The surface this binder covers on its target, a DUF5071 domain-containing protein, is a patchwork of helices and loops where aromatic side chains lie among charged and polar ones. The binder is an 85-residue miniprotein.

Target sequence: MELSEVKRLMKNLSWNMPQEVQLSAIRELTTIDDEYTPLLIQDTEKHCWENAVKVLNKIGYPRNRLAIPCLIELMQDMNWPGVPTAIEILKSIDKSVIVPHIEASLIKAAEDDDRMWIGGIQRLIDILQISESDFHDKEVYKLLKLSDW

Starting binder sequence: QKLESKILKTKSGFTILVVIDPDDLDTIIVTITNDKTKNVVEVKVPDGEVKTVTVDGKTFVIDLDLGIQKVDDRYEIFVKIIILP

Computed backbone of the complex, before any changes:
Amino acid sequence: MELSEVKRLMKNLSWNMPQEVQLSAIRELTTIDDEYTPLLIQDTEKHCWENAVKVLNKIGYPRNRLAIPCLIELMQDMNWPGVPTAIEILKSIDKSVIVPHIEASLIKAAEDDDRMWIGGIQRLIDILQISESDFHDKEVYKLLKLSDW
Amino acid sequence: QKLESKILKTKSGFTILVVIDPDDLDTIIVTITNDKTKNVVEVKVPDGEVKTVTVDGKTFVIDLDLGIQKVDDRYEIFVKIIILP
């Protein structure tokens, strides 16, 4: 599927569209190339994210691997659309795959002084049962102390 | 049939209850309790409004982002709550 068609279908993920249009877009977008999977979140708006994460869940791992950072970015606000399903996707992937992405996200969140995101990541790792011993860099684990939540 | 609610807890020991106003489905009611002192503040936040609330020296900004949305067959609350330093 060409990128222009992918972008057209992504607009149909919006809650503002009729339900039949949303469901059709979800089904069609499951066939996209793996390289386009991050665009489902990066190139859409919040009204699309519930359905975008449903697409990523239907695609499944390992095809959705390039979108793992985008799923962790949704932890910036645990009340954002798609967060529960994003957590389900991340729970279904082996910890050894997820932990490097968590470490990268914590470093970026600390650099940006994004304390809400650090708090969301703390809640994520609690749900995923990831502990300090699972971290490759224990100094990165210490960044969780900066959380507001 | 049932109105959506959310319970959020902060590291500093505050509990935040968010419910849809049963008398106005475009308004949320936010109740912030300091779990130690039991001091409580309640505020109504209509769609499109931002409210600032202080409880025992801690300031919260309640910013309706997406607000109340119909998701499938139910209403969900999408609100952003910012804790000021």
């Amino acid at each position: 599927m060409e990128l222009s068609e992918v972008k057209r279908l992504m607009k149909n993920l919006s809650w503002n569209m009729p339900q039949e249009v949303q469901l059709s877009a979800i089904r069609e977008l499951t066939t996209i190339d793996d390289e386009y999977t991050p665009l489902l979140i990066q190139d859409t708006e919040k009204h699309c994210w519930e359905n975008a994460v449903k697409v990523l869940n239907k695609i499944g791992y390992p095809r959705n691997r390039l979108a793992i950072p985008c799923l962790i970015e949704l932890m910036q606000d645990m009340n954002w659309p798609g967060v529960p399903t994003a957590i389900e996707i991340l729970k279904s992937i082996d910890k050894s795959v997820i932990v490097p992405h968590i470490e990268a996200s914590l470093i970026k969140a600390a650099e940006d002084d994004d304390r809400m995101w650090i708090g969301g990541i703390q809640r994520l790792i609690d749900i995923l049962q990831i502990s300090e011993s699972d971290f490759h860099d224990k100094e990165v684990y210490k960044l969780l102390k900066l959380s507001d939540w | 049939q049932k109105l959506e609610s959310k319970i959020l807890k902060t590291k500093s020991g505050f509990t935040i209850l968010v419910v849809i106003d049963p008398d106005d489905l475009d308004t949320i009611i936010v109740t912030i309790t300091n779990d130690k002192t039991k001091n409580v503040v309640e505020v109504k936040v209509p769609d499109g409004e931002v409210k600032t609330v202080t409880v025992d020296g801690k300031t919260f900004v309640i910013d309706l982002d997406l607000g109340i949305q119909k998701v499938d067959d139910r209403y969900e609350i999408f609100v952003k709550i910012i804790i000021l330093p």

Every structure here, and every verdict on whether a change strengthens, weakens or preserves binding, is computed rather than measured. Each variant changes the baseline, meaning the best binder so far, and its changes carry forward only if it becomes the new baseline.

Suppose someone swaps in I16V/K80G. Would that be an upgrade for binding? No, it is a predicted downgrade. Both changes shorten binder side chains, in strands 2 and 7 respectively. Neither the starting design nor this variant can be placed reliably on the target, so contacts offer no explanation.

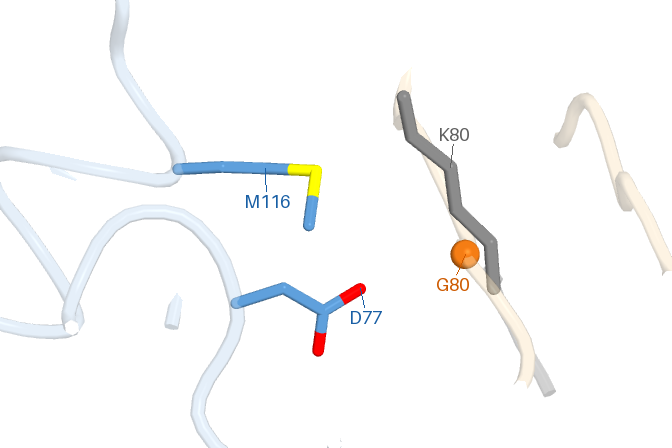
K80G near target Asp77 and Met116, with the old side chain gray, the new one orange and target residues blue. The close-ups each come from a single predicted structure, whose polar contacts are dashed; the discussion ignores those that don't recur across predictions.

How would you rate Q69R: helps, hurts or neutral? It helps predicted binding and becomes the baseline. The binder now takes a definite position, with its Arg69, in strand 6, lying against target Trp15 and forming a salt bridge with target Glu50. Arginine probably suits this spot because it combines a flat group that can rest on an aromatic ring with a positive charge that glutamine lacks.

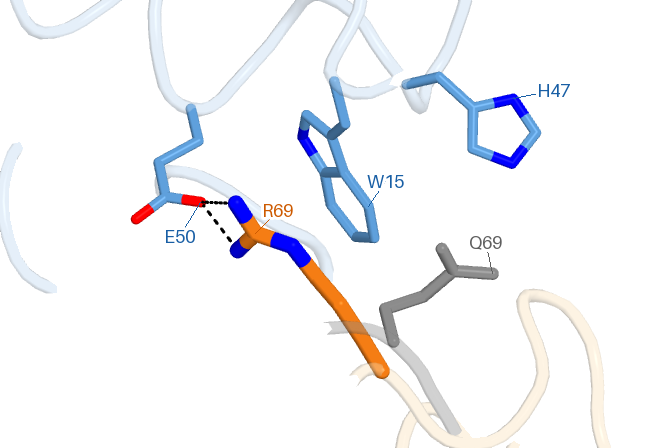
Q69R with target Trp15, His47 and Glu50.

Is the K9I/T10D variant a stronger or weaker binder than the baseline? Much weaker, by prediction. In strand 1 of the baseline, Lys9 only grazes target Trp149, while Thr10 rests against it. The variant has no dependable placement. A carboxylate may be a poor neighbor for that ring, though the two changes cannot be separated.

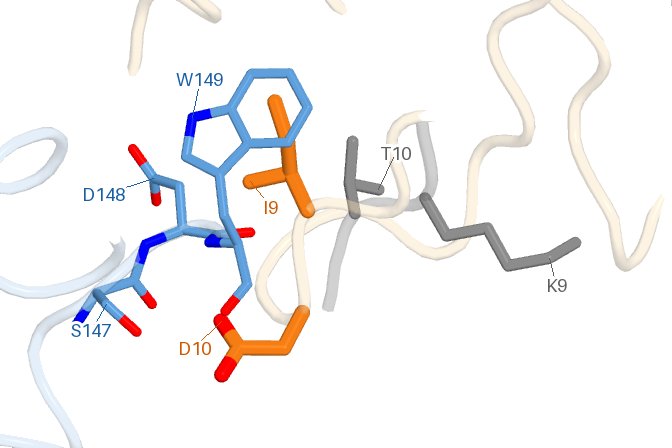
K9I/T10D overlaid on the baseline pose, beside target Ser147, Asp148 and Trp149.

What is your call on L66E/I83K: keep, cut or indifferent? Cut, since modelled binding worsens. Binder Leu66, in strand 6, nestles among target Trp15, Lys46, His47 and Pro81, and binder Ile83, in strand 7, meets target Asp148 and Trp149. With both made charged, the binder's position becomes uncertain, perhaps because charges are costly to shield from water.

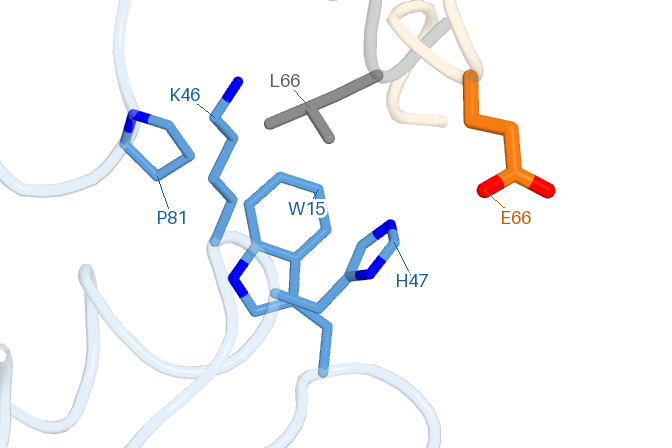
L66E overlaid on the baseline pose, among target Trp15, Lys46, His47 and Pro81.

A quick check on I68Y: gain, loss or wash? A predicted loss. Binder Ile68, in strand 6, has no lasting contact with the target, yet with tyrosine there the complex is no longer well defined. The contacts do not explain why.

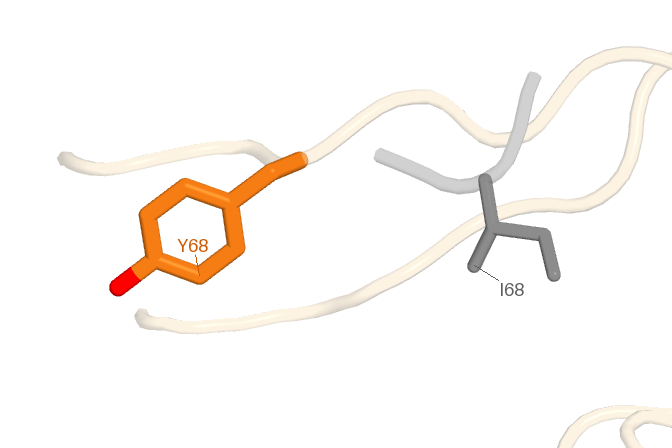
I68Y overlaid on the baseline pose, with no target residue near enough to draw.

Would swapping in T10K/K11L be an upgrade? No, a large computed downgrade. Binder Thr10 leans on target Trp149. In the adjoining loop, binder Lys11 lies along target Ser147, Asp148 and Trp149, hydrogen bonding to Ser147 and the Leu144 backbone, and pairing backbone to backbone with Asp148. The variant finds no clear position. Leucine's inability to make side-chain hydrogen bonds may contribute, as may the new charge beside the ring.

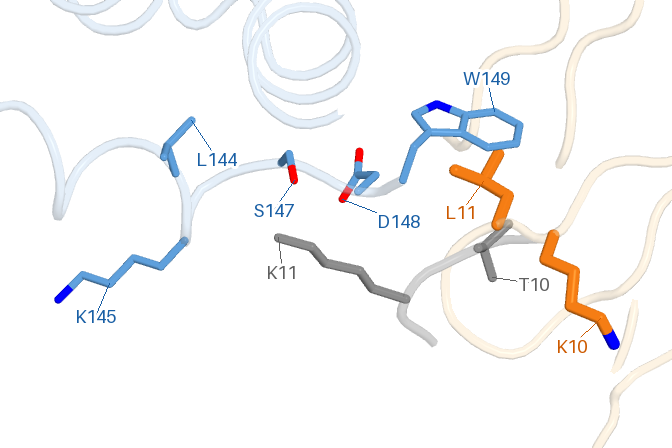
T10K/K11L overlaid on the baseline pose, near target Leu144, Ser147, Asp148 and Trp149.

Does S5K/K6Y/R69N help, hurt or do neither? It hurts predicted binding badly. In the baseline, loop residue Ser5 has no steady partner, Lys6 in strand 1 hydrogen bonds to target Asn79, and Arg69 joins target Trp15 and Glu50. The variant cannot be placed with confidence. Losing the salt bridge is a plausible cause, but three simultaneous changes leave that open.

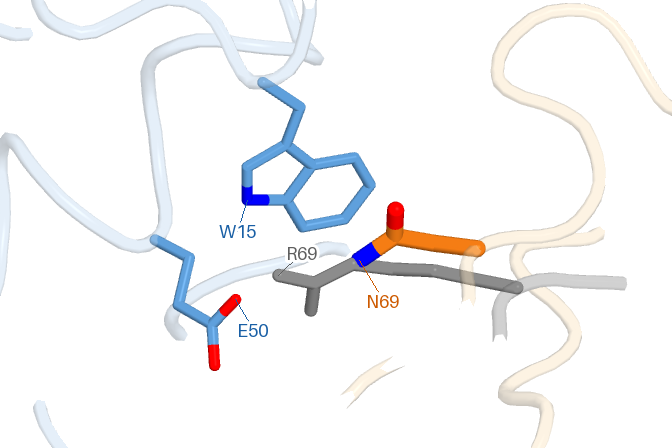
R69N with target Trp15 and Glu50.

Does K6R/R69N make a stronger or weaker binder than the baseline? Weaker, in the prediction, and its placement is unresolved. Binder position 6, which faces target Asn79 in the baseline, stays positive this time. Suspicion therefore grows around the removal of binder Arg69, although this variant does not isolate it either.

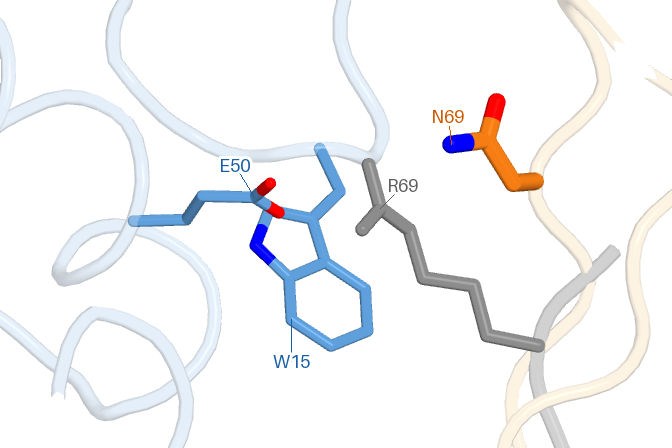
R69N overlaid on the baseline pose, beside target Trp15 and Glu50.

Would you keep T10F/I83L, cut it or shrug? Cut it, as binding is expected to worsen. Binder Thr10 and Ile83 both touch target Trp149, and the variant yields no trustworthy pose. Both original residues branch close to the backbone, a shape that favors strands, so fit may matter more here than simply being hydrophobic.

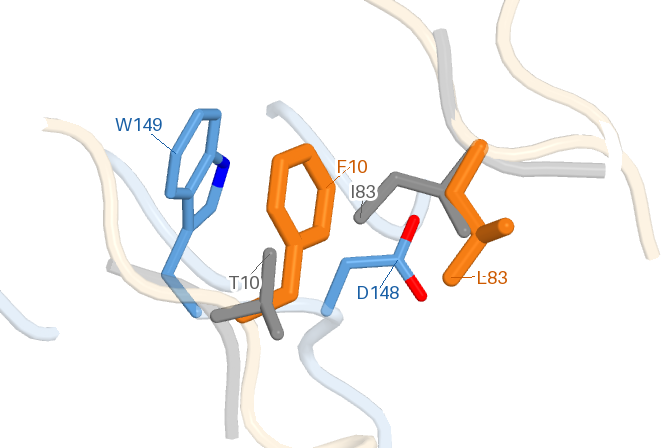
T10F/I83L with target Asp148 and Trp149.

Is L66D/R69I a gain, a loss or a wash? A heavy predicted loss, with no settled arrangement for the complex. Aspartate puts a charge where binder Leu66 meets target Trp15 and Pro81, while isoleucine cannot replace the salt bridge to target Glu50. Either change to strand 6 could be responsible.

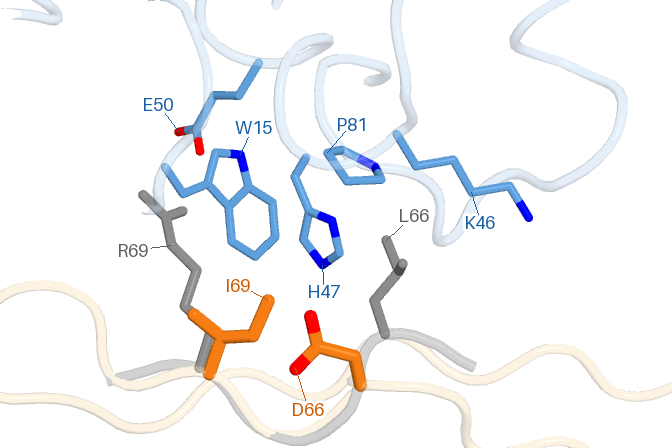
L66D/R69I overlaid on the baseline pose, with target Trp15, Lys46, His47, Glu50 and Pro81.

Suppose K80V goes in alone. Is that an upgrade? No, a steep downgrade in modelled binding. Binder Lys80, in strand 7, lies against target Met116, and with valine the binder's placement becomes doubtful. Lysine's long hydrocarbon stem may reach the methionine where valine cannot, though its charge could also matter.

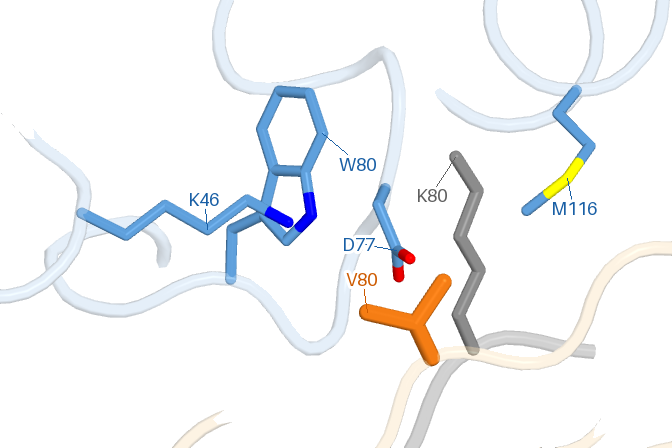
K80V with target Lys46, Asp77, Trp80 and Met116.

How does D65E/I68Y/V71N rate: helpful, harmful or neutral? Helpful, by prediction, and it becomes the baseline. In strand 6, binder Glu65 keeps aspartate's salt bridge with target Lys46, and its longer side chain also rests against that lysine. Binder positions 68 and 71 previously had no steady partners. Now Tyr68 makes backbone hydrogen bonds to target Trp15 and Asn16, and loop residue Asn71 brushes target Trp15, Met17 and Gln22.

The whole binder also shifts. Its Lys6 trades the hydrogen bond to target Asn79 for a salt bridge with target Asp77, and its Lys70 gains a backbone hydrogen bond to target Asn16. Its Lys11 exchanges the earlier bonds to target Leu144 and Ser147 for one to the Ser147 backbone. No single change can claim the credit, and I68Y, unfavorable alone, shows that a change can be part of an improvement in different company.

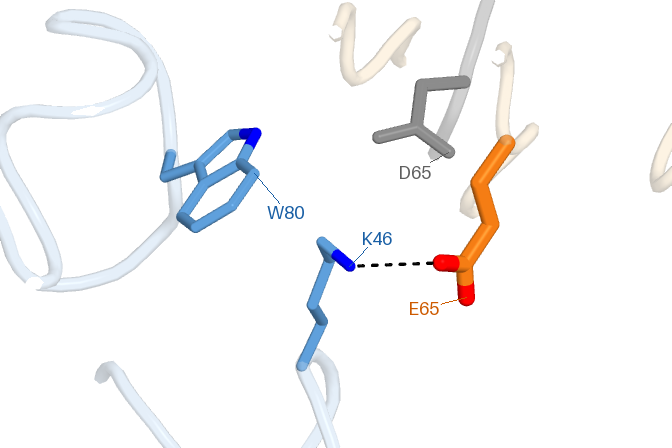
D65E with target Lys46 and Trp80.

Is the K6Y/E76Y variant stronger or weaker than the baseline? It is predicted to bind more strongly, and both changes carry forward. Binder Glu76, in strand 7, only skims target Trp15, whereas Tyr76 settles against target Trp15, Trp80 and Pro81. An aromatic ring plausibly suits this cluster of rings better than a carboxylate does. Binder Tyr6 stays against target Asn79 but gives up the salt bridge to target Asp77, and its share in the result is unknown.

Elsewhere, binder Asn71 now touches target Gln19 and hydrogen bonds to target Gln22, and binder Phe78 meets target Trp49. The backbone hydrogen bonds from binder Tyr68 and Lys70 disappear.

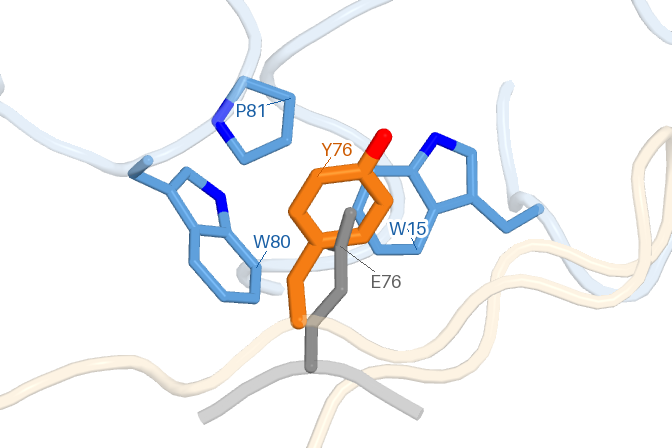
E76Y with target Trp15, Trp80 and Pro81.

What is the call on I16V/Y76F: keep, cut or indifferent? Keep, because computed binding improves, making this the baseline. Binder Val16, in strand 2, touches target Trp149 as isoleucine does, and binder Phe76 retains target Trp15, Trp80 and Pro81. Tyrosine's hydroxyl thus seems dispensable, but the unchanged contacts do not reveal which change brings the gain.

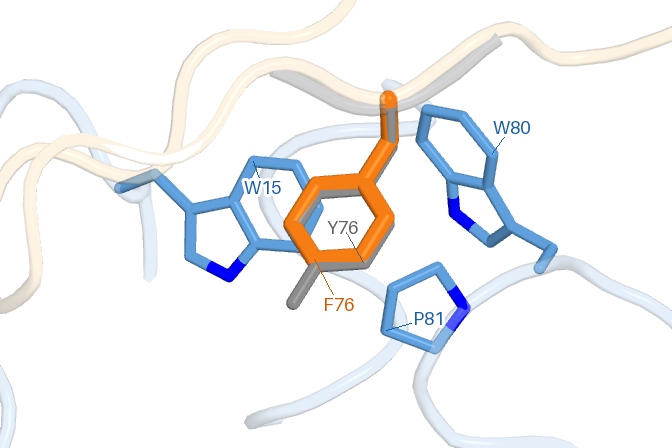
Y76F with target Trp15, Trp80 and Pro81.

A quick check on V50T/R69N: gain, loss or wash? A large predicted loss. Binder position 50, in a loop, has no steady target contact either way. Binder Asn69 still touches target Trp15, but offers target Glu50 a hydrogen bond in place of a salt bridge. Binder Phe76 loses target Trp80, and binder Phe78 leaves target Trp49 and Asp77 for Trp15. A new salt bridge from binder Arg74 to target Glu50 and a hydrogen bond from binder Tyr6 to target Asp77 apparently do not compensate.

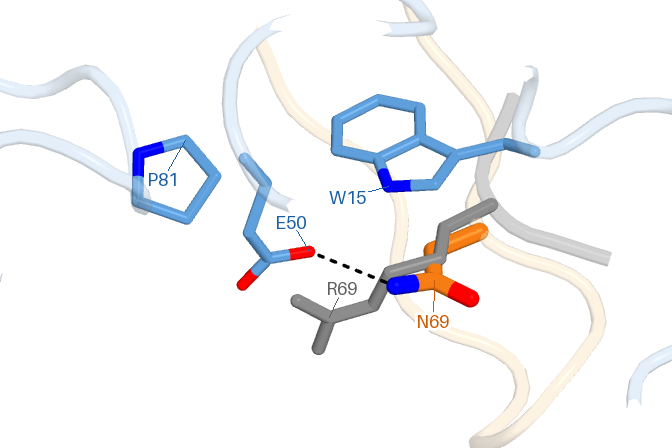
R69N with target Trp15, Glu50 and Pro81.

Suppose someone swaps in only R69N. Would that be an upgrade? No, a large downgrade in predicted binding, now traceable to one change. Contact with target Trp15 survives, but the salt bridge to target Glu50 again becomes a hydrogen bond, and binder Phe78 parts from target Trp49. A short, neutral amide seems unable to substitute for arginine's reach and charge.

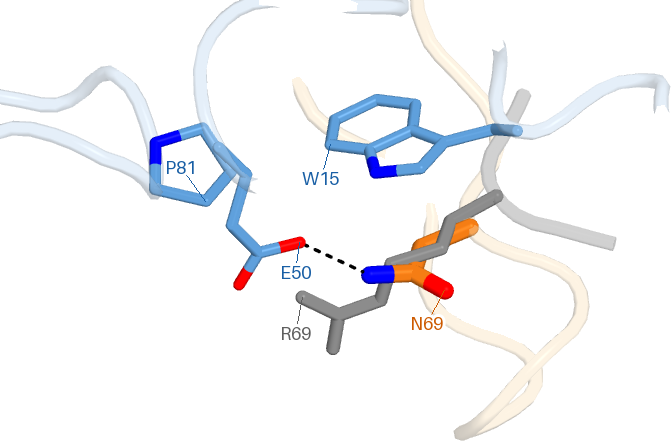
R69N beside target Trp15, Glu50 and Pro81.

How would you rate E4D/D23N/R69N: helps, hurts or neutral? It hurts modelled binding greatly. In the binder's loops, Asp4 gains a hydrogen bond to target Asn79, while position 23 remains without a steady partner. Binder Asn69 keeps target Trp15 but has no bond to Glu50, and binder Phe76 and Phe78 lose target Trp80 and Trp49 respectively. Given its effect alone, R69N could account for the result.

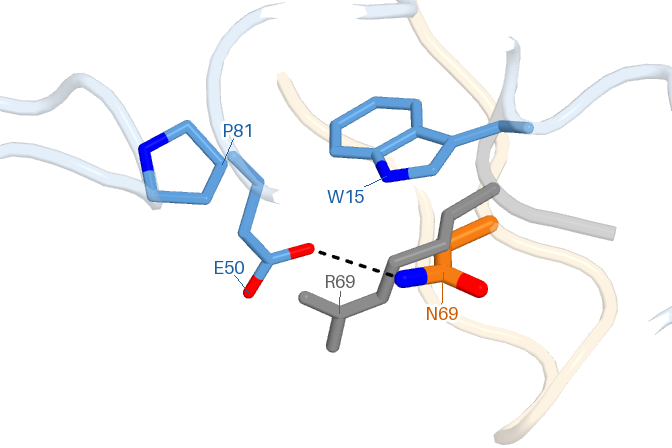
R69N shown with target Trp15, Glu50 and Pro81.

The best design overall is the baseline reached with I16V/Y76F. It differs from the start by K6Y/I16V/D65E/I68Y/Q69R/V71N/E76F and is predicted to bind far better, with a confidently modelled interface.

Final binder sequence: QKLESYILKTKSGFTVLVVIDPDDLDTIIVTITNDKTKNVVEVKVPDGEVKTVTVDGKTFVIDLELGYRKNDDRYFIFVKIIILP

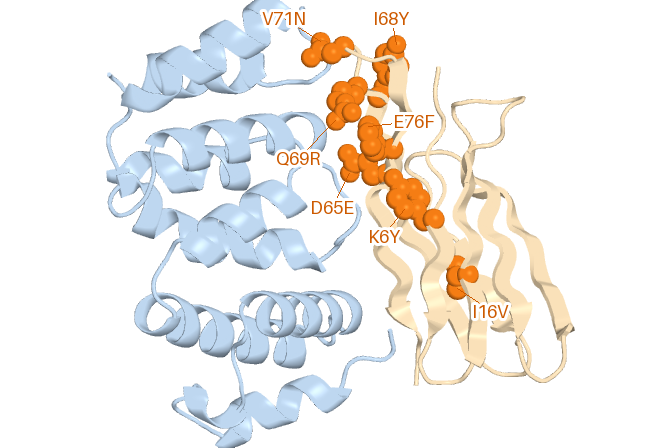
The whole final complex, with the target pale blue, the binder pale orange and side chains that differ from the start as orange spheres.

The predictions favor a binder that covers this target's tryptophans and pairs with the charges beside them. The clearest preference is for arginine at binder position 69, against target Trp15 and Glu50. Binder Phe76 covers target Trp15, Trp80 and Pro81, while binder Phe78 meets target Lys46, Trp49, Asp77 and Trp80. Target Trp149 is surrounded by the binder's branched Leu8, Thr10, Val16, Ile81 and Ile83.

The favored design adds a polar network, although its parts are not tested singly. Binder Glu65 pairs with target Lys46, binder Asn71 bonds to target Gln22, and binder Lys11 holds the backbone of target Ser147 and Asp148. Binder Val79 makes a backbone hydrogen bond to target Asp77, and binder Tyr6 rests on target Asn79.

The predictions argue against asparagine at binder position 69 and, judging from the earlier pose, against shortening binder Lys80. With less certainty, because those changes come in pairs, they also disfavor replacing binder Lys11, putting a bulky ring at binder position 10, or placing charges at binder positions 10, 66 and 83.